Our target is an acyl-CoA thioesterase from Sphingomonadales: MTPFERKITATQDDIDELGHVNNAVWVRWIQDMATAHWTAVADPDHVDAYVWVVTRHEIDYLRAVLPGETVTGHTWVGEAPKGARFDRHVEFVGEDGKPRVRAKTTWAIIDKASGRPIRVPPDVAAPFLK

Our starting binder is a nanobody: EVKLVESGGGLVQPGGSLRLSCAASGFTFSSYFMGWYRQTPGKQRDLVADISTSGTPSYGDSVKGRFTISRDNTKNTVYLQMNSLKPEDTAVYYCAAGYSDYFNLSYWGQGTQVTVSS

Predicted structure:
């Protein structure tokens, strides 16, 4: 099983007054990992039918990232969905292979047609549970 | 009214090259990560290449060293330069865009056919 991964390079626009990547930028990068994985793996009909909304982030900020550094993000789903909710893991590692940020994010699935949360359909979840 | 319009596909012999383009409109292009995916009939989509908002590329293993993704935020366009093409690269190639806030947005183009054969 090969985890989904992406690379991101910190630019000056990502940097806070302390000289490293802003905590809010990490939230964006975490959410982008989930969206990229969904885009890559989900059935196109499911992409058209559903949107995911974040309900909770649990983030460990382990090591700062400086301007010009590139991180590799990895993401996976570890457990079956619970009702409308599906937990996702994200980890970013530096070029030295050491972790920078770890997160667990809870996403809720929303049916676009009704605008309401639904129970995660088994066929929507299945490609992510391997 | 998000639009992603792929172009540059076609028929090419093994060893040849093609450059795909994807013109984007209806969203703030610089805020979206972009990607190229491909699909053959009866198979799941494969990630070919992805490019972050800052321009950092990632590639699938089968295309590393042969394909190059790039973006031009002034033209709202993402490109895929495909070199040393092989018959196994034959597929419909899709441009995709993704954006996240507390919710996600994903968009797909209609696809462009690439055929590599003698």
């Amino acid at each position: 099983m090969t985890p989904f991964e992406r690379k991101i390079t910190a630019t000056q626009d990502d940097i806070d007054e302390l000289g490293h990547v802003n905590n809010a930028v990490w939230v964006r990068w975490i959410q982008d990992m989930a969206t990229a994985h969904w885009t890559a793996v989900a059935d196109p009909d499911h992409v058209d039918a559903y949107v995911w909304v974040v309900t909770r982030h649990e983030i460990d900020y382990l090591r700062a990232v400086l301007p010009g550094e590139t991180v590799t993000g990895h993401t996976w789903v570890g457990e079956a969905p619970k009702g409308a909710r599906f937990d996702r893991h994200v980890e970013f590692v530096g070029e030295d292979g050491k972790p920078r940020v770890r997160a667990k994010t809870t996403w809720a699935i929303i049916d676009k047609a009704s605008g309401r949360p639904i129970r995660v359909p088994p066929d929507v979840a299945a490609p992510f549970l391997k | 009214e998000v639009k992603l319009v792929e172009s540059g596909g076609g028929l090419v012999q093994p060893g040849g090259s093609l450059r795909l383009s994807c013109a984007a409109s209806g969203f703030t292009f610089s805020s979206y990560f972009m990607g190229w995916y491909r699909q053959t009939p009866g198979k799941q989509r494969d990630l070919v290449a992805d490019i972050s908002t800052s321009g950092t590329p990632s590639y699938g293993d089968s295309v590393k060293g042969r394909f190059t993704i790039s973006r031009d935020n002034t033209k709202n366009t993402v490109y895929l330069q495909m070199n040393s093409l092989k018959p196994e690269d034959t597929a419909v190639y899709y441009c995709a865009a993704g954006y996240s806030d507390y919710f996600n947005l994903s968009y797909w183009g209609q696809g462009t056919q690439v055929t590599v054969s003698s």

The site combines a helical stretch of the target, including Q31, D32, T35, A36 and T39, with a strand running through V51, W52, V53 and V54. The binder's CDR3 pairs with that strand, backbone to backbone, through Y102 and N104. Its F33, in CDR1, rests on the helix, and its D50, in CDR2, forms a salt bridge with target R6. Residues are numbered sequentially along each chain, not by an antibody scheme.

Nothing here is measured in a lab: every structure and outcome is a computed prediction. Each step is compared with the parent sequence, meaning the best design so far.

Are F33N, Y102V and N104H together a predicted upgrade over the starting binder?

Result: No, they are a large downgrade. In the parent, F33 lies against target T35 and A36, Y102 against target V53, and N104 against target T35 and W52. The variant cannot be placed reliably, so we have no new contacts to compare. Losing aromatic surface may hurt, but no single mutation can be blamed.

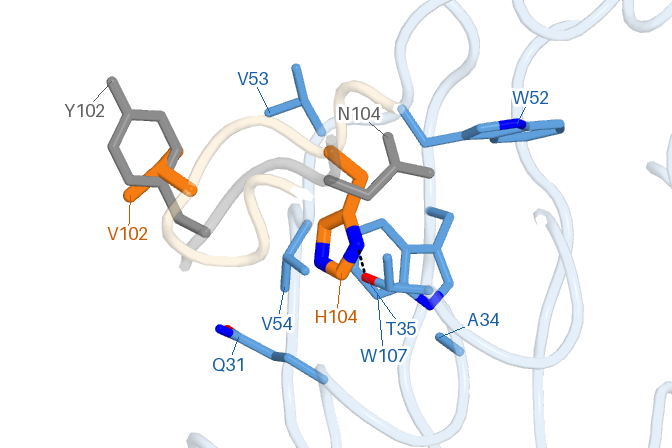
N104H and Y102V near target T35, W52, V53 and V54, with old side chains in gray, new ones in orange and target residues in blue. Only one of the repeated predictions is pictured each time, with dashes for its possible hydrogen bonds; the text counts only contacts that most of the models share.

Is predicted binding lower or higher after D50E?

Result: Much lower. Glutamate keeps the charge that pairs with target R6 and adds only a methylene, yet no dependable binding arrangement emerges. Perhaps this interface cannot accommodate the extra reach.

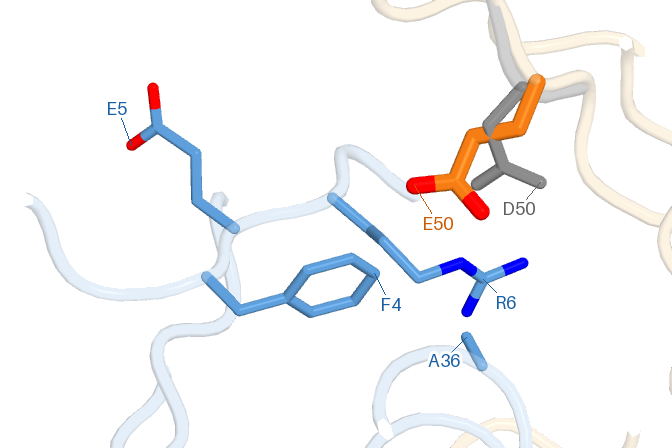
D50E laid onto the parent's pose, near target F4, E5, R6 and A36.

Does a variant with D101G, F103Y and N104I, all in CDR3, gain or lose predicted affinity?

Result: It gains affinity and becomes the parent sequence. I104 keeps the backbone pairing with target W52 and the packing against T35 and W52. It gives up asparagine's additional hydrogen bond but reaches target A34, W38 and W107, a nonpolar pocket that should suit a branched hydrocarbon. Y103 adds target V53 to its contact with V51, and G101 retains the backbone hydrogen bond to target Q31. This step alone cannot divide the credit.

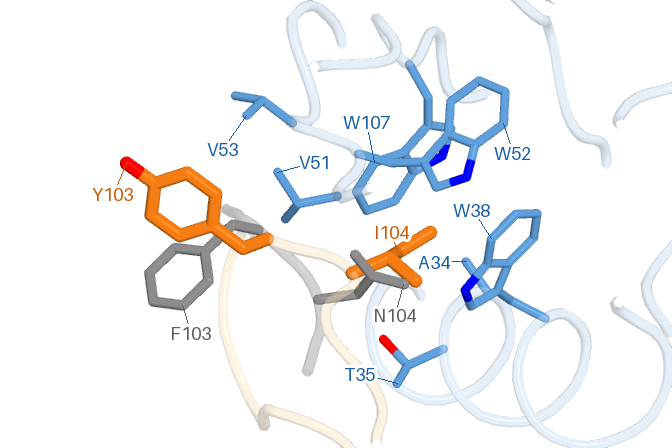
N104I and F103Y with target A34, T35, W38, V51, W52, V53 and W107.

On this new parent, is D50E an upgrade for modelled binding?

Result: No, it is a downgrade. E50 preserves the salt bridge to target R6, but binder S58 loses its hydrogen bond to the backbone of target K7, and binder F33 loses touch with target D32. Fitting in the longer side chain may disturb its neighbours.

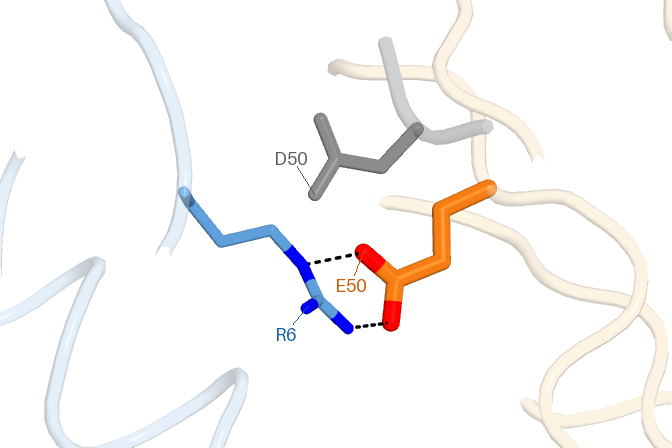
D50E beside target R6.

Is binding expected to be lower or higher after F33M, G101D and I104N?

Result: Lower. Where F33 covers target D32, T35 and A36, methionine touches only T35. N104 recovers its extra hydrogen bond but withdraws from target A34, W38 and W107, while D101 keeps the backbone bond to target Q31. Thinner packing at either 33 or 104 could account for the loss.

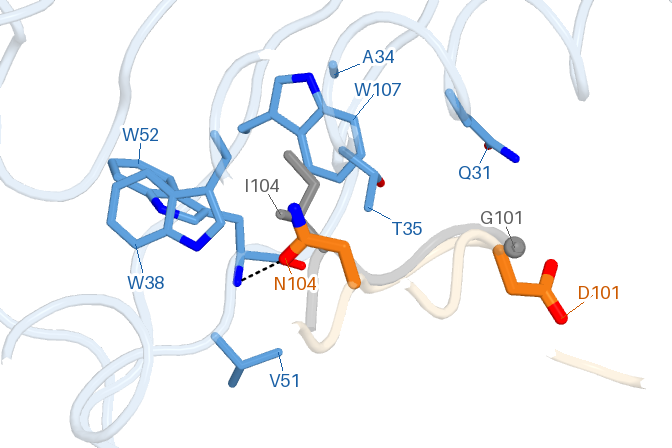
I104N and G101D with target Q31, A34, T35, W38, W52 and W107.

Does L105F, in CDR3, gain or lose computed affinity?

Result: It loses a great deal. Leucine only grazes target V51 and K112. Phenylalanine settles against V51, but neighbouring binder I104 loses contact with target W38. The larger ring may nudge the loop out of its best fit, and new hydrogen bonds from binder Y99 and S100 do not compensate.

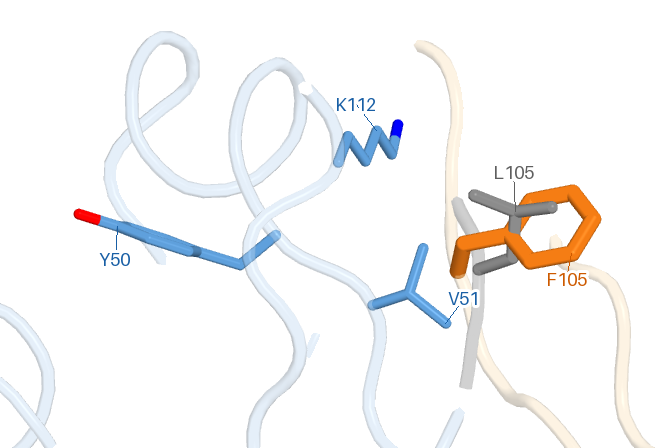
L105F with target Y50, V51 and K112.

Is I104N on its own a predicted upgrade over the parent sequence?

Result: No, it is a steep downgrade. The backbone pairing with target W52 survives, but the contacts with target A34, W38 and W107 disappear again. With position 104 isolated, we can infer that filling this pocket is worth more than asparagine's added hydrogen bond. The contacts do not make clear why the drop is milder when F33M and G101D come along.

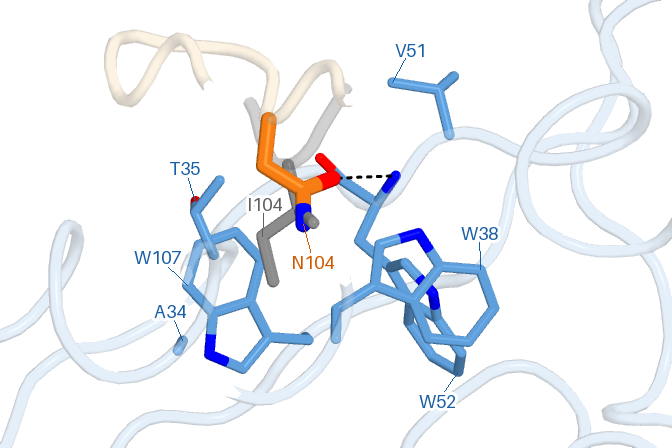
I104N with target A34, T35, W38, W52 and W107.

Is modelled binding lower or higher after S100P, in CDR3?

Result: Far lower. Serine hydrogen bonds to target D32, whereas proline merely rests against it. Proline has neither a hydroxyl nor a backbone NH to offer a carboxylate, and it restricts the loop's shape, so either effect could matter. Binder S58 also loses its bond to target K7.

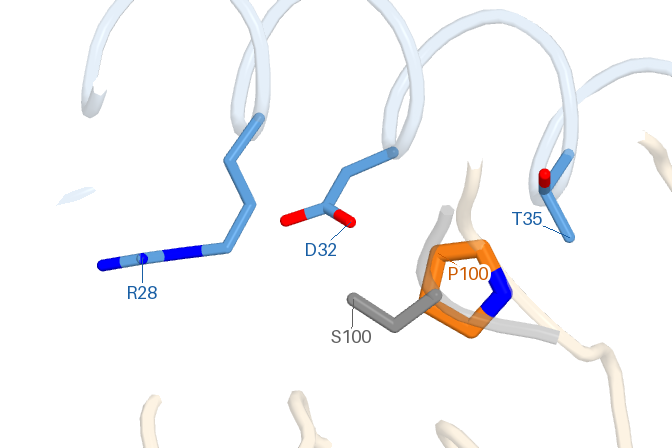
S100P with target R28, D32 and T35.

Should we expect I104W to gain or lose affinity?

Result: It is predicted to lose heavily. Isoleucine fits among target A34, T35, W38, W52 and W107, while the tryptophan variant finds no trustworthy placement. The indole is probably too big. Together with the asparagine result, this suggests that the pocket selects for size as well as nonpolar character.

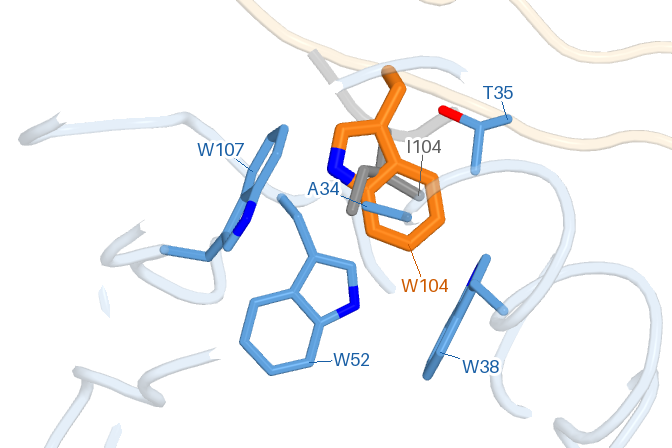
I104W with target A34, T35, W38, W52 and W107.

Is G98H, near the start of CDR3, an upgrade for predicted binding?

Result: Yes, it is an upgrade, and we carry it forward. Glycine scarcely reaches target T35, whereas histidine lies against target T39, and the binder shifts position. Framework Y37 trades its packing against target T39 and A40 for a hydrogen bond to the T39 backbone and a contact with target P44. Binder L47 now meets target A40, while binder S58 lets go of target K7. The benefit may come from the ring itself, the new seating, or both.

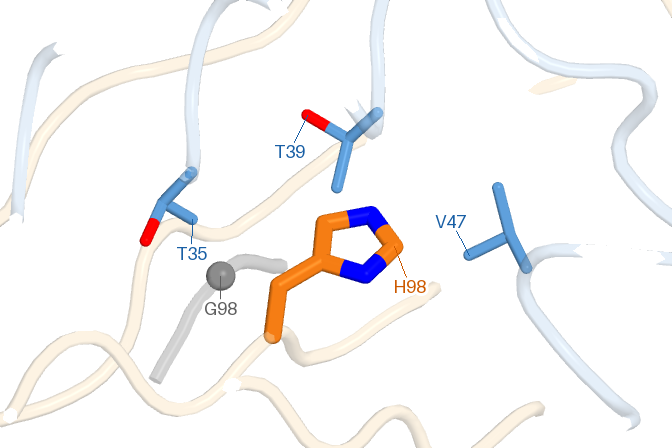
G98H with target T35, T39 and V47.

Is computed binding lower or higher after F33G?

Result: Sharply lower. The phenyl ring spans target D32, T35 and A36, and glycine makes no lasting contact in its place. The newly acquired contacts of binder Y37 and L47 go too, suggesting that the ring helps seat the binder along the helix.

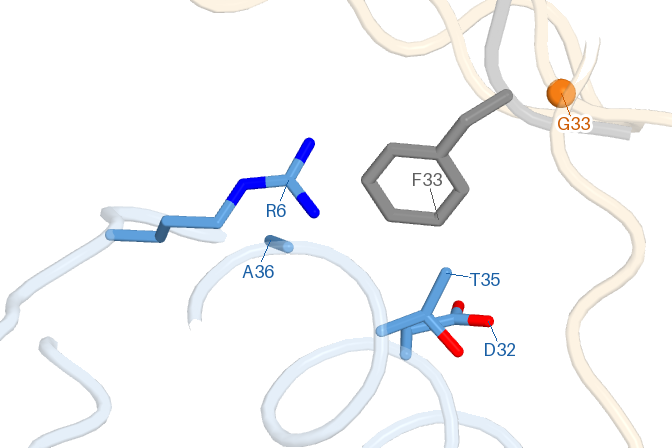
F33G with target R6, D32, T35 and A36.

Does the combination of F33Q, G101Y and S106K gain or lose predicted affinity?

Result: It loses by a wide margin. In the parent, F33 covers the helix, G101 brushes target Q31, V54 and W107, and S106 touches target V47 while its backbone bonds to target K112. The variant's position is too uncertain to read contacts from. The missing ring, crowding at 101 and a positive charge near target K112 are all possible causes.

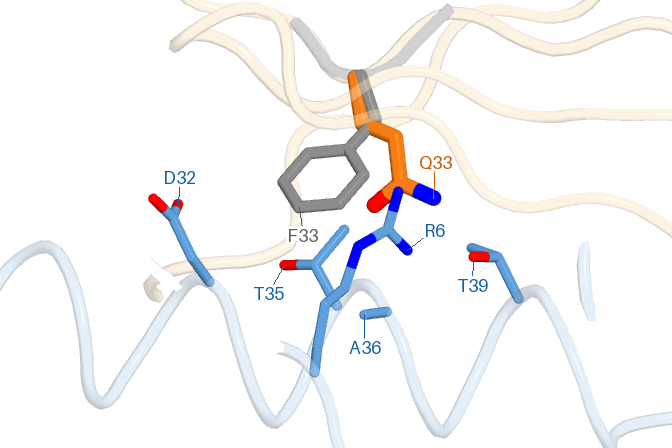
F33Q laid onto the parent's pose, near target D32, T35, A36 and T39.

Is Y103F a modelled upgrade over the parent sequence?

Result: No, it is a sideways move, and the parent keeps tyrosine. Either ring sits against target V53, so the hydroxyl seems to add little here.

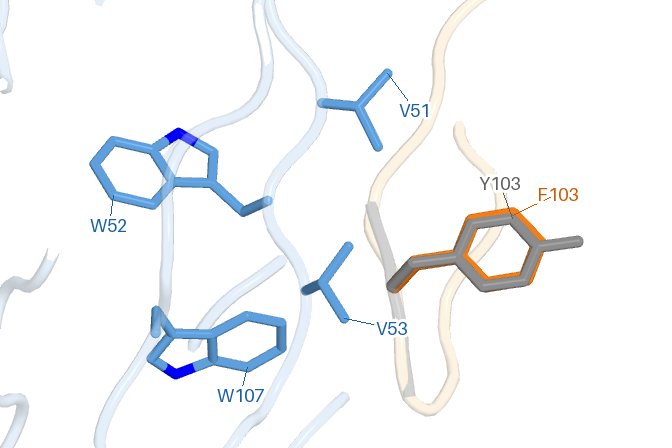
Y103F with target V51, W52, V53 and W107.

With H98 now in the binder, is predicted binding lower or higher after D50E?

Result: Higher, and E50 joins the parent sequence. It leaves target R6 and hydrogen bonds to target T39 instead, while framework R45 gains packing and a salt bridge with target D48. In exchange, binder Y37 and T56 lose their hydrogen bonds to target T39 and R6 respectively, and binder L47 leaves target A40. The same mutation hurts both earlier parents, so the shift that accompanies G98H plausibly brings a new partner within glutamate's reach.

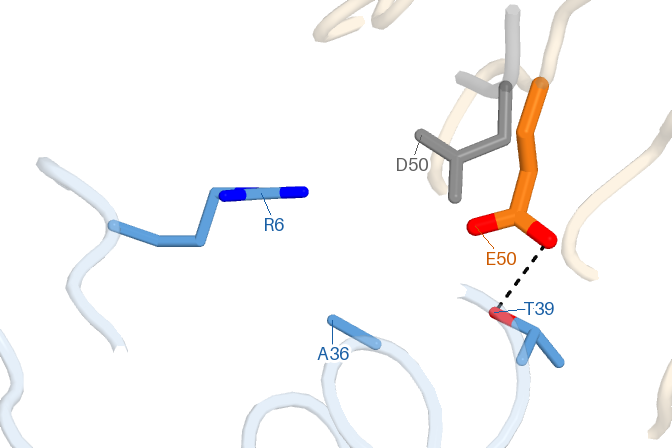
D50E with target R6, A36 and T39.

Does a variant carrying F33T, Y103R and S106G gain or lose expected affinity?

Result: It loses substantially. T33 has no stable hold on the target, leaving the patch that phenylalanine covers. R103 still touches target V53, and G106 keeps the backbone bond to target K112. The lost ring at 33 is the likeliest cause given F33G, though the other mutations may contribute. Binder Q44 and R45 also lose their polar links to target D43 and D45.

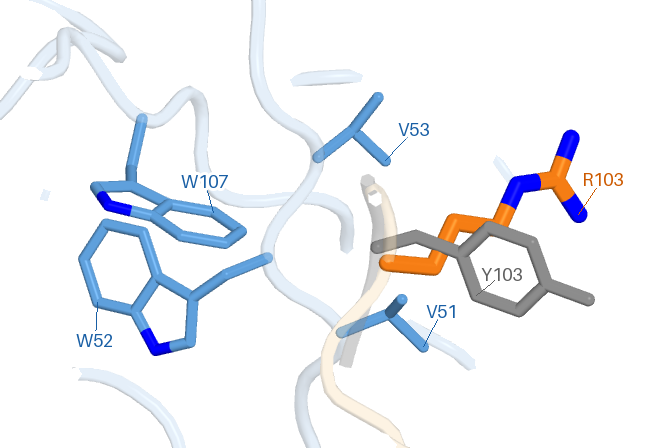
Y103R with target V51, W52, V53 and W107.

The best design overall carries D50E, G98H, D101G, F103Y and N104I. It is predicted to bind far better than the start, with a confidently modelled interface.

Its sequence is: EVKLVESGGGLVQPGGSLRLSCAASGFTFSSYFMGWYRQTPGKQRDLVAEISTSGTPSYGDSVKGRFTISRDNTKNTVYLQMNSLKPEDTAVYYCAAHYSGYYILSYWGQGTQVTVSS

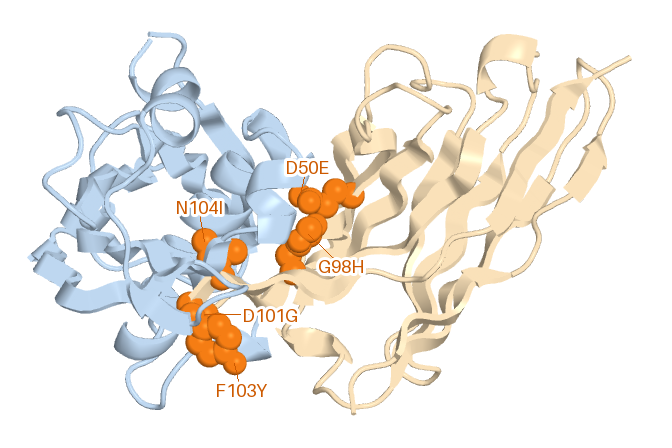
The whole final complex, with the target in pale blue, the binder in pale orange and side chains that differ from the start as orange spheres.

So what does this target want from a binder? The predictions favor a CDR3 whose backbone pairs with target W52 and V54, with a medium-sized nonpolar side chain, here isoleucine, at binder position 104. Beside it, either phenylalanine or tyrosine at 103 serves against target V53. Along the helix, they favor phenylalanine at binder 33, a small hydrogen bond donor such as serine at 100 facing target D32, and histidine at 98 against target T39. Glutamate at binder 50 is favored only with H98 present, in an arrangement where framework R45 pairs with target D45 and D48.

The predictions argue against removing the ring at binder 33, placing proline at 100, using asparagine or tryptophan at 104, and enlarging leucine 105 to phenylalanine.